# Designing a minibinder for the helical face of HPr

The surface covered by the binder was a largely helical face of HPr, a phosphocarrier protein from Lachnospiraceae. It offered exposed hydrocarbon side chains interspersed with serines, a tyrosine and positively charged groups. Every structure and outcome below came from computer prediction, and none was tested in the laboratory.

Target sequence: MVERNVTILNKLGMHARASSKFVSFVYKFKCDITIIKDNKQANAKSILNLLMMSLNCGSEVTIRVEGQDEEEVLNNVINYIENMTD

Starting binder sequence: SSSDDEVEKLKEILRELIEAAQDLIEDAAEEVKNDEKAQKIIERLMPYVNDIIEKYKDTDDKKYIKKMLKELDKMFRELLKILEEAEDKKD

Backbone model:
Amino acid sequence: MVERNVTILNKLGMHARASSKFVSFVYKFKCDITIIKDNKQANAKSILNLLMMSLNCGSEVTIRVEGQDEEEVLNNVINYIENMTD
Amino acid sequence: SSSDDEVEKLKEILRELIEAAQDLIEDAAEEVKNDEKAQKIIERLMPYVNDIIEKYKDTDDKKYIKKMLKELDKMFRELLKILEEAEDKKD
Repeated sequence: MVERNVTILNKLGMHARASSKFVSFVYKFKCDITIIKDNKQANAKSILNLLMMSLNCGSEVTIRVEGQDEEEVLNNVINYIENMTD
Repeated sequence: SSSDDEVEKLKEILRELIEAAQDLIEDAAEEVKNDEKAQKIIERLMPYVNDIIEKYKDTDDKKYIKKMLKELDKMFRELLKILEEAEDKKD
């Protein structure tokens, strides 16, 4: 299990379209991927879980990855989040 | 009241989930336009989404709104599976 912090930087944050594309991106990884903010957690492969998190621009989240190639998957997910656009 | 606030939050999430589902349906339909089996699954899902769109505006029943959210989440996962399988077929 590996984890790293990242900040949501796009102006609209994890709104409907950004969330849809993020979930579609991570769905193919075989790892368990969890997004954590404060005392809330979301399965990154569930669009409903992600939307319930209400992740706005400036939100600092922890990405936790567990499974095969978890370090490579974590790097890919962090890079995706850092480069999200509206 | 706090109950009315929760219903309004759930309806806002439902609105966002509907938008996400519509976007994903469009992407899936284009990606699998030559896959008759996948197209039939998408065609079955479209009226279901449209029915939810028509009905959610007229309800403040929290239990019913949560049911709609779960059903859309399940449909979203079906669409993701269709897209994943289409990617696998490209070899």

The 91-residue binder met this face with its first and third helices. Helix 1 ran past the target's A16, R17, I47, L51 and M52, while helix 3 reached from the target's S46 and L48 to its Y27 and K28. Each round introduced one or more mutations into the reference, meaning the best design so far, and compared the result with it. Mutations always refer to the binder.

## The two contact helices

Round 1, E19R+A20Q+K70E+D73E, ranked far worse than the starting design. In helix 1, E19 and A20 had rested against the target's A16. In helix 3, K70 had grazed the target's L48, while D73 had hydrogen-bonded to the target's S46 and L48 backbone. A longer glutamate might have overshot those partners, but the variant could not be placed reliably, so the cause remained open.

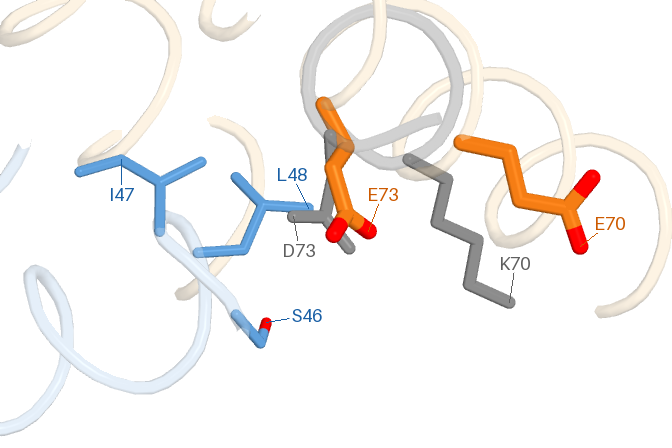
D73E and K70E are shown near the target's S46, I47 and L48, with old side chains in gray, new ones in orange and target residues in blue. Only one of the repeated predictions is pictured each time, with dashes for its possible hydrogen bonds; only those that persist from model to model count as bonds in the text.

In round 2, L17Q was computed to be unfavorable. This helix 1 leucine had lain against the target's I47 and L51, and glutamine kept only L51. Although other contacts appeared, including a salt bridge from binder D23 to target K21, a polar amide probably made a poor substitute on this greasy patch.

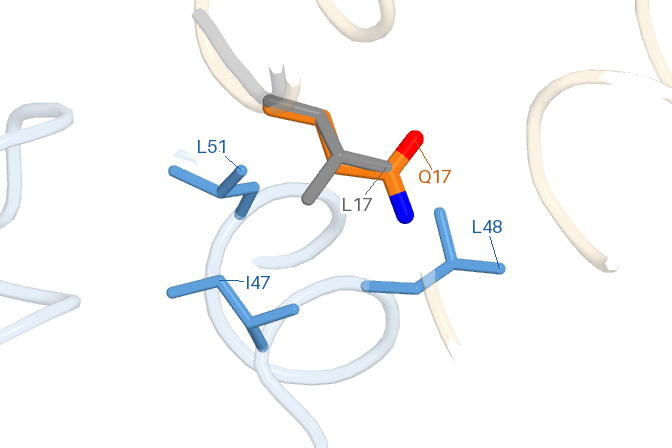
L17Q is shown with the target's I47, L48 and L51.

The calculation disfavored L10I+L80V in round 3. Isoleucine at position 10 lost leucine's contact with the target's M52, and valine at position 80 kept the target's Y27 but let go of S24. Both replacements branch close to the backbone, which may have limited their reach, though their effects were not separated.

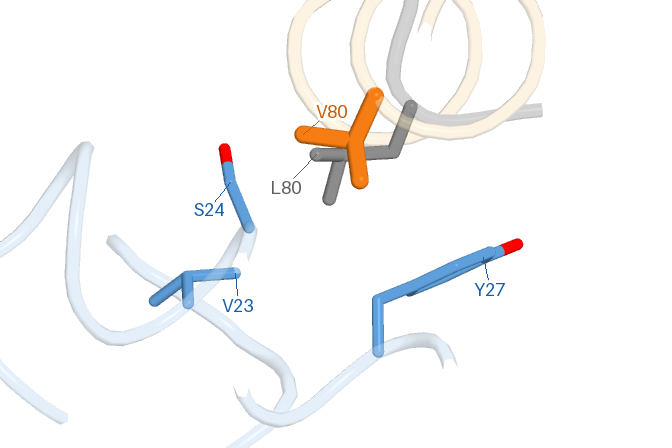
L80V is shown with the target's V23, S24 and Y27.

Round 4 combined D73I+E87W, and the design ranked much worse. Isoleucine still touched the target's L48 but could not make aspartate's hydrogen bonds. Tryptophan lay against the target's S24 and K28, giving up glutamate's salt bridge to that lysine. Nonpolar contact apparently did not repay the lost polar pairings.

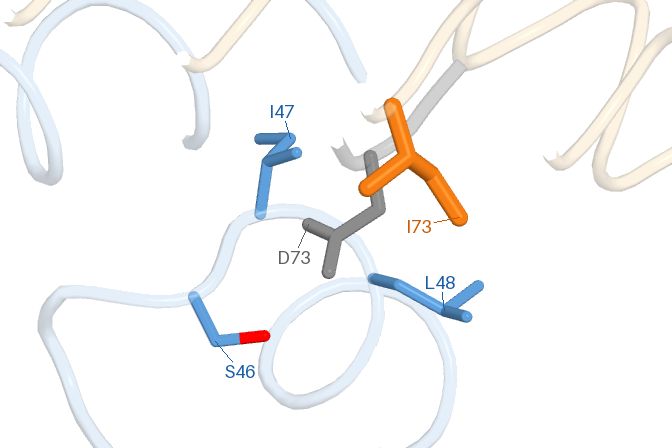
D73I is shown with the target's S46, I47 and L48.

I13F+D27Y+K70M+L80V, in round 5, was computed to be unfavorable. Phenylalanine extended position 13's contact from the target's M52 to L48 and L51. The binder's new tyrosine met the target's S24 and Y27, where aspartate had only brushed K21. However, M70 found no lasting partner, V80 largely withdrew from the target, and binder L17 lost target I47. The larger aromatic contacts did not make the combination an improvement.

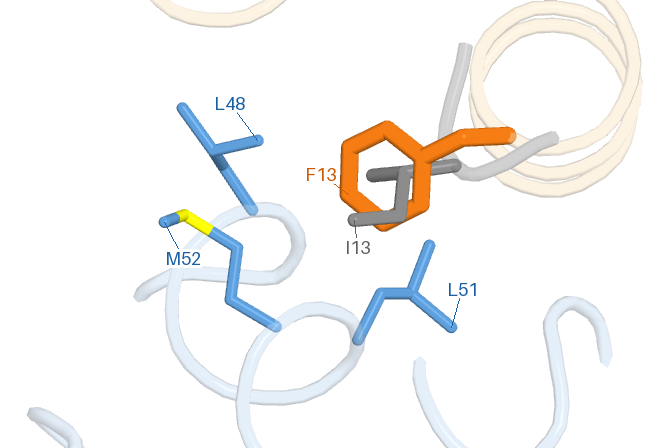
I13F is shown with the target's L48, L51 and M52.

## Helix 3 and its neighbors

Round 6, F76I+L80I, was strongly disfavored. The ring of F76 had spanned the target's S20, V23 and I47, whereas isoleucine reached only I47. Position 80 exchanged the target's S24 for V23 while retaining Y27, and binder D73 lost its hydrogen bond to the target's L48 backbone. Hydrophobic character was preserved, which suggested that shape mattered here.

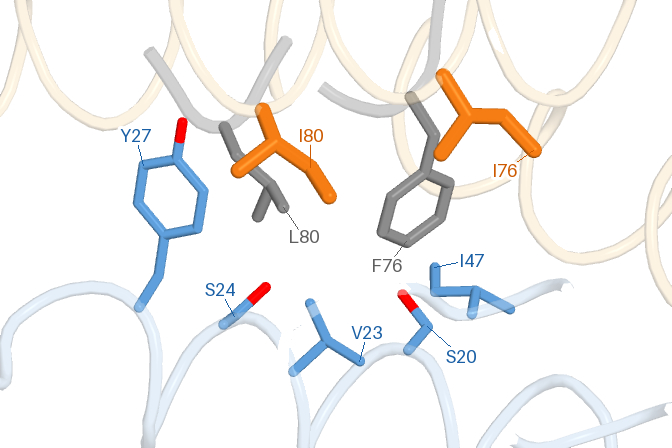
L80I and F76I are shown with the target's S20, V23, S24, Y27 and I47.

K81V left the ranking essentially unchanged in round 7. Lysine and valine each merely skimmed the target's Y27, consistent with a tolerant position at the rim. The starting design remained the reference.

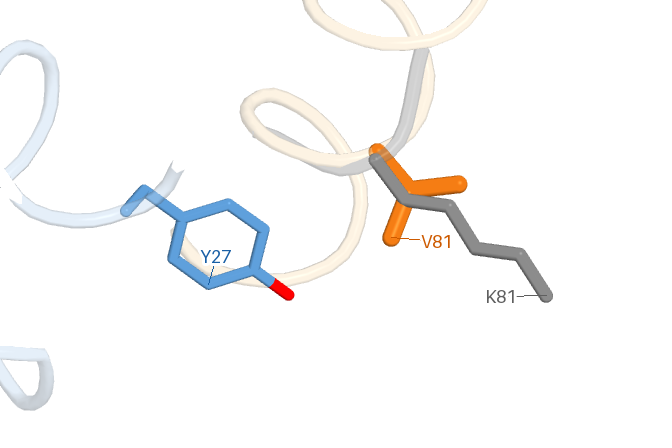
K81V is shown beside the target's Y27.

Round 8 introduced E19P+L24A+D73I+F76E, which ranked far worse. No dependable binding arrangement emerged. E19 had touched the target's A16, and L24 had grazed the target's S20 and S24. Plausible liabilities included a proline within helix 1, the removal of D73's hydrogen bonding, and a charge where F76 had covered the target's V23 and I47.

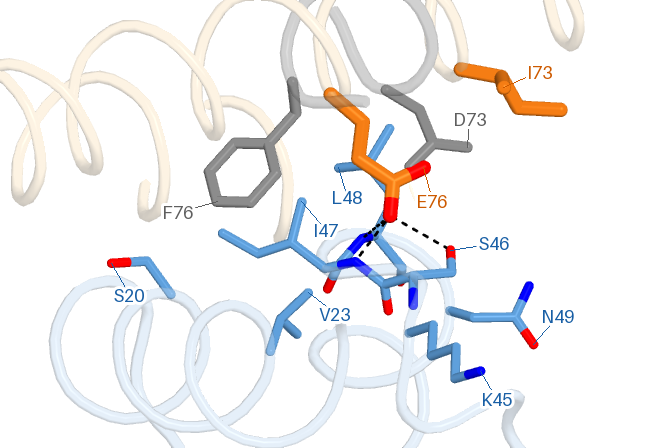
F76E and D73I are shown with the target's S20, V23 and the stretch from K45 to N49.

## Along helix 1

In round 9, E19I+A20Y+D23E+E84Y was computed to be highly unfavorable. Positions 19 and 20 both left the target's A16, with the bulky Y20 settling on the target's S20 and I47. E23 did not keep aspartate's salt bridge to the target's R17, and position 84 shifted from the target's Y27 to K28. Binder F76 also lost target S20, perhaps through crowding by Y20.

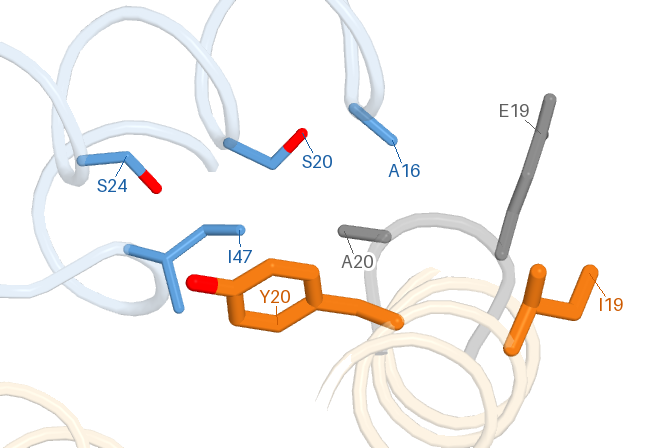
A20Y and E19I are shown with the target's A16, S20, S24 and I47.

The calculation strongly disfavored round 10, E16R+L17P+L24E+L80W. The binder adopted a different pose. R16 lost glutamate's contact with the target's L51, and P17 met the target's L51 and M52 instead of I47 and L51. E24 formed a salt bridge with the target's R17, while W80 moved from the target's S24 and Y27 to S20 and I47. Helix distortion by proline or tryptophan's bulk could have driven the rearrangement.

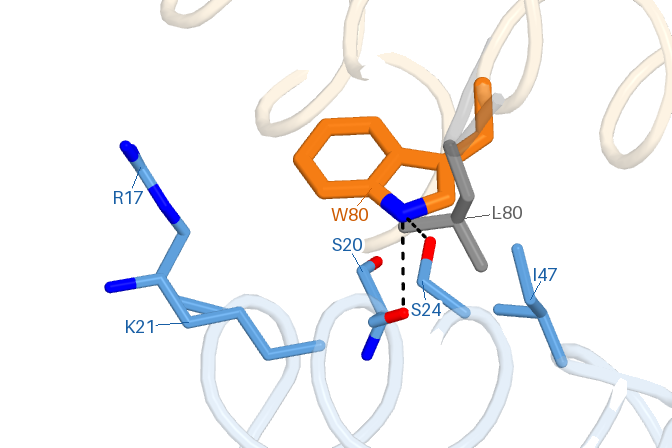
L80W is shown with the target's R17, S20, K21, S24 and I47, with the old binder laid onto the new pose.

I13Q+E16M ranked much worse in round 11. Glutamine only grazed the target's M52, which isoleucine had contacted, while methionine preserved position 16's contact with the target's L51. Farther away, binder D73 lost its bond to the target's L48 backbone. A polar group may have suited position 13 poorly, but the pair was not tested separately.

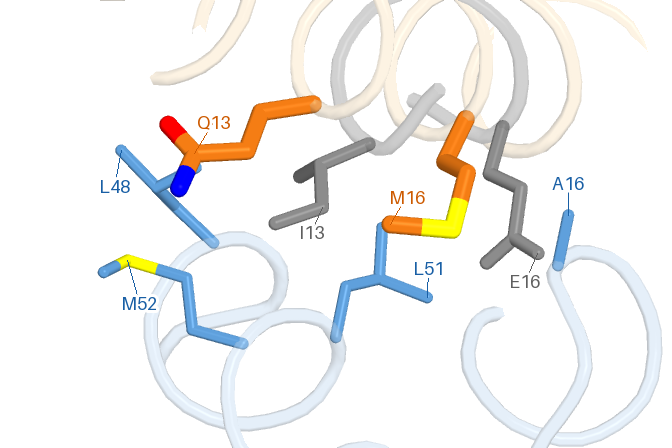
E16M and I13Q are shown with the target's A16, L48, L51 and M52.

Round 12, I13V+E16Y+A20I+E87Q, was also strongly disfavored. V13 touched the target's L51 as well as M52, Y16 moved from the target's L51 to A16, and I20 spread from the target's A16 onto S20 and I47. Meanwhile, Q87 gave up the salt bridge to target K28, and binder F76 lost target S20 and V23. As in round 9, a bulky hydrophobic residue at position 20 may have displaced the ring.

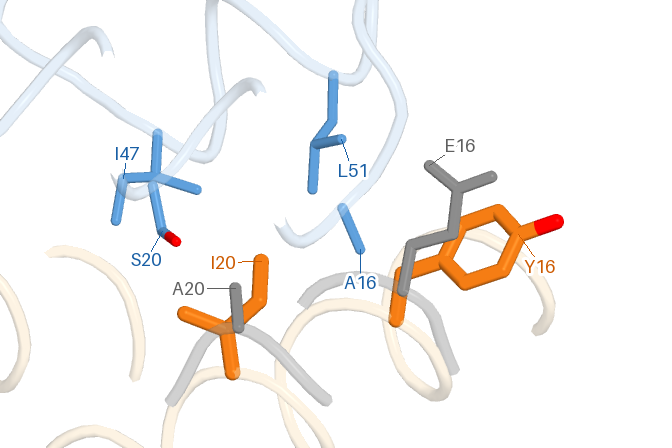
E16Y and A20I are shown with the target's A16, S20, I47 and L51.

In round 13, A20E ranked better and became the reference. Alanine had touched only the target's A16, whereas glutamate also reached the target's S20 and R17, forming a salt bridge with the arginine. Binder D73 gained a hydrogen bond to the target's I47 backbone. These gains apparently outweighed the contacts that binder I13, E16 and L17 lost with the target's L51 and M52.

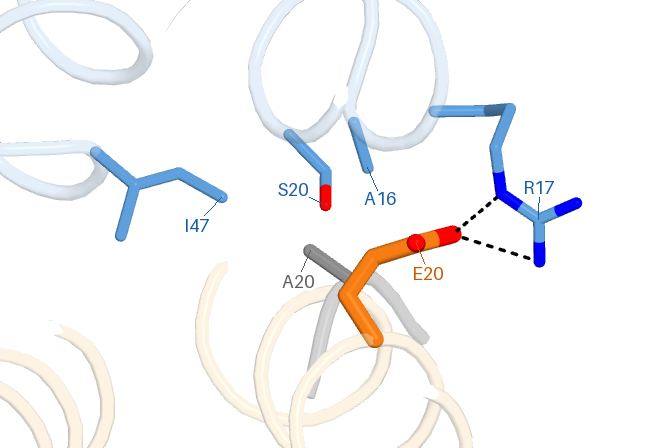
A20E is shown with the target's A16, R17, S20 and I47.

Against this reference, round 14's E16L+L17N+E20K+F76I was computed to be very unfavorable. The complex could not be modelled with confidence. E16 had touched the target's A16, and both L17 and F76 had covered the target's I47. Lysine also put a positive charge where E20 had paired with the target's R17, so repulsion and poorer packing were both plausible.

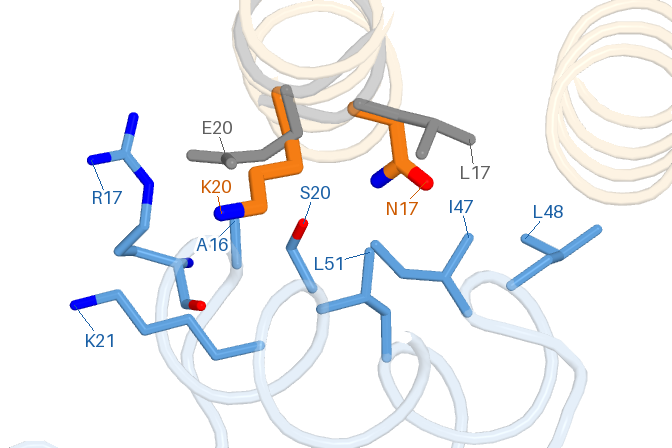
E20K and L17N are shown with the target's A16, R17, S20, K21, I47, L48 and L51, with the variant laid onto the earlier design's pose.

## The edges and center of the interface

The calculation favored K9R+D23I in round 15, and both mutations were carried forward. Arginine kept lysine's hydrogen bond to the target's S54 and added one to the target's M52 backbone, as its several donor groups allow. I23 replaced a salt bridge to the target's R17 with nonpolar contact against that residue. With binder E20 available to pair with R17, the aspartate may have become dispensable, although neither mutation was tested alone.

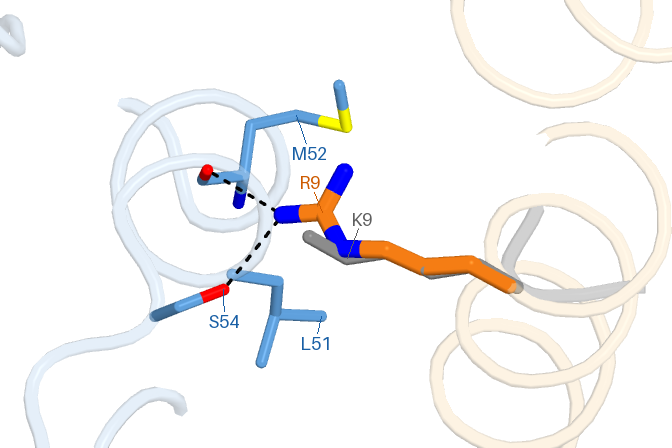
K9R is shown with the target's L51, M52 and S54.

Round 16, L10Y+P47A+F76H+R77L, ranked better than the reference and replaced it. Y10 maintained leucine's contact with the target's M52. H76 kept a flat ring against the target's S20 and I47, reached V23 and added a hydrogen bond to S20. L77 lay against the target's Y27, replacing a backbone-mediated hydrogen bond, and binder E84 moved from Y27 to a salt bridge with target K28. Binder position 47, in helix 2, had no lasting target contact either way, so contacts could not explain any effect of P47A. The credit belonged to the combination.

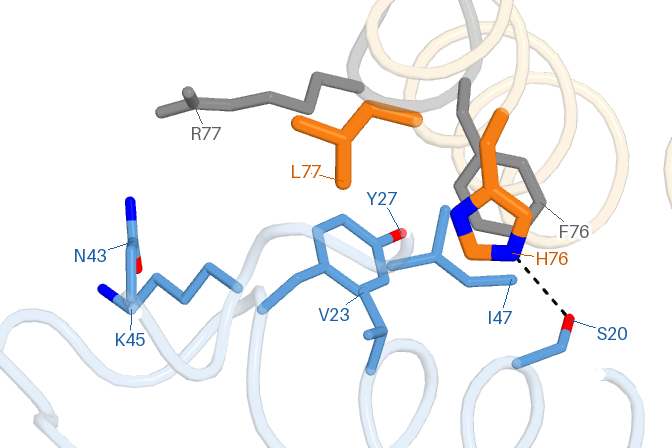
F76H and R77L are shown with the target's S20, V23, Y27, N43, K45 and I47.

## What the target's surface asked of a binder

The best design overall carried K9R+L10Y+A20E+D23I+P47A+F76H+R77L. It ranked far better than the start, and its interface was predicted with confidence.

Final binder sequence: SSSDDEVERYKEILRELIEEAQILIEDAAEEVKNDEKAQKIIERLMAYVNDIIEKYKDTDDKKYIKKMLKELDKMHLELLKILEEAEDKKD

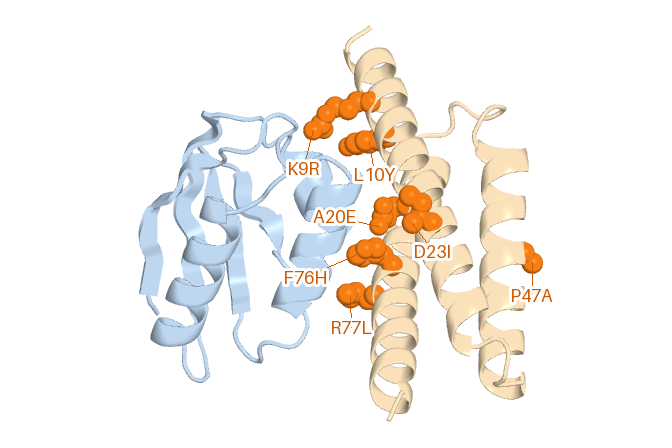
The whole final complex is shown with the target in pale blue, the binder in pale orange and the side chains that differ from the start as orange spheres.

The predictions favored hydrophobic cover for the target's I47, L48, L51 and M52, supplied by binder Y10, I13, L17 and L69. Leucines at binder positions 77 and 80 covered the target's Y27. Binder position 76 fared best with a flat ring over the target's V23 and I47, finally a histidine that could also hydrogen-bond to the target's S20.

Around this core, the predictions favored well-placed polar groups. Glutamate at binder position 20 paired with the target's R17, the only gain traced to a single mutation. Aspartate at position 73 bonded to the target's S46 and the backbone of I47 and L48. Binder E84 paired with target K28, and binder R9 bonded to the target's S54 and M52 backbone despite the nearby like charge of target K40.

The clearest thing to avoid was glutamine at binder position 17, which was disfavored on its own. The other cautions came from combined mutations and were less certain: replacing D73, removing the ring at 76, substituting L80, placing a polar residue at 13 or a bulky hydrophobic or positive one at 20, and introducing proline into helix 1.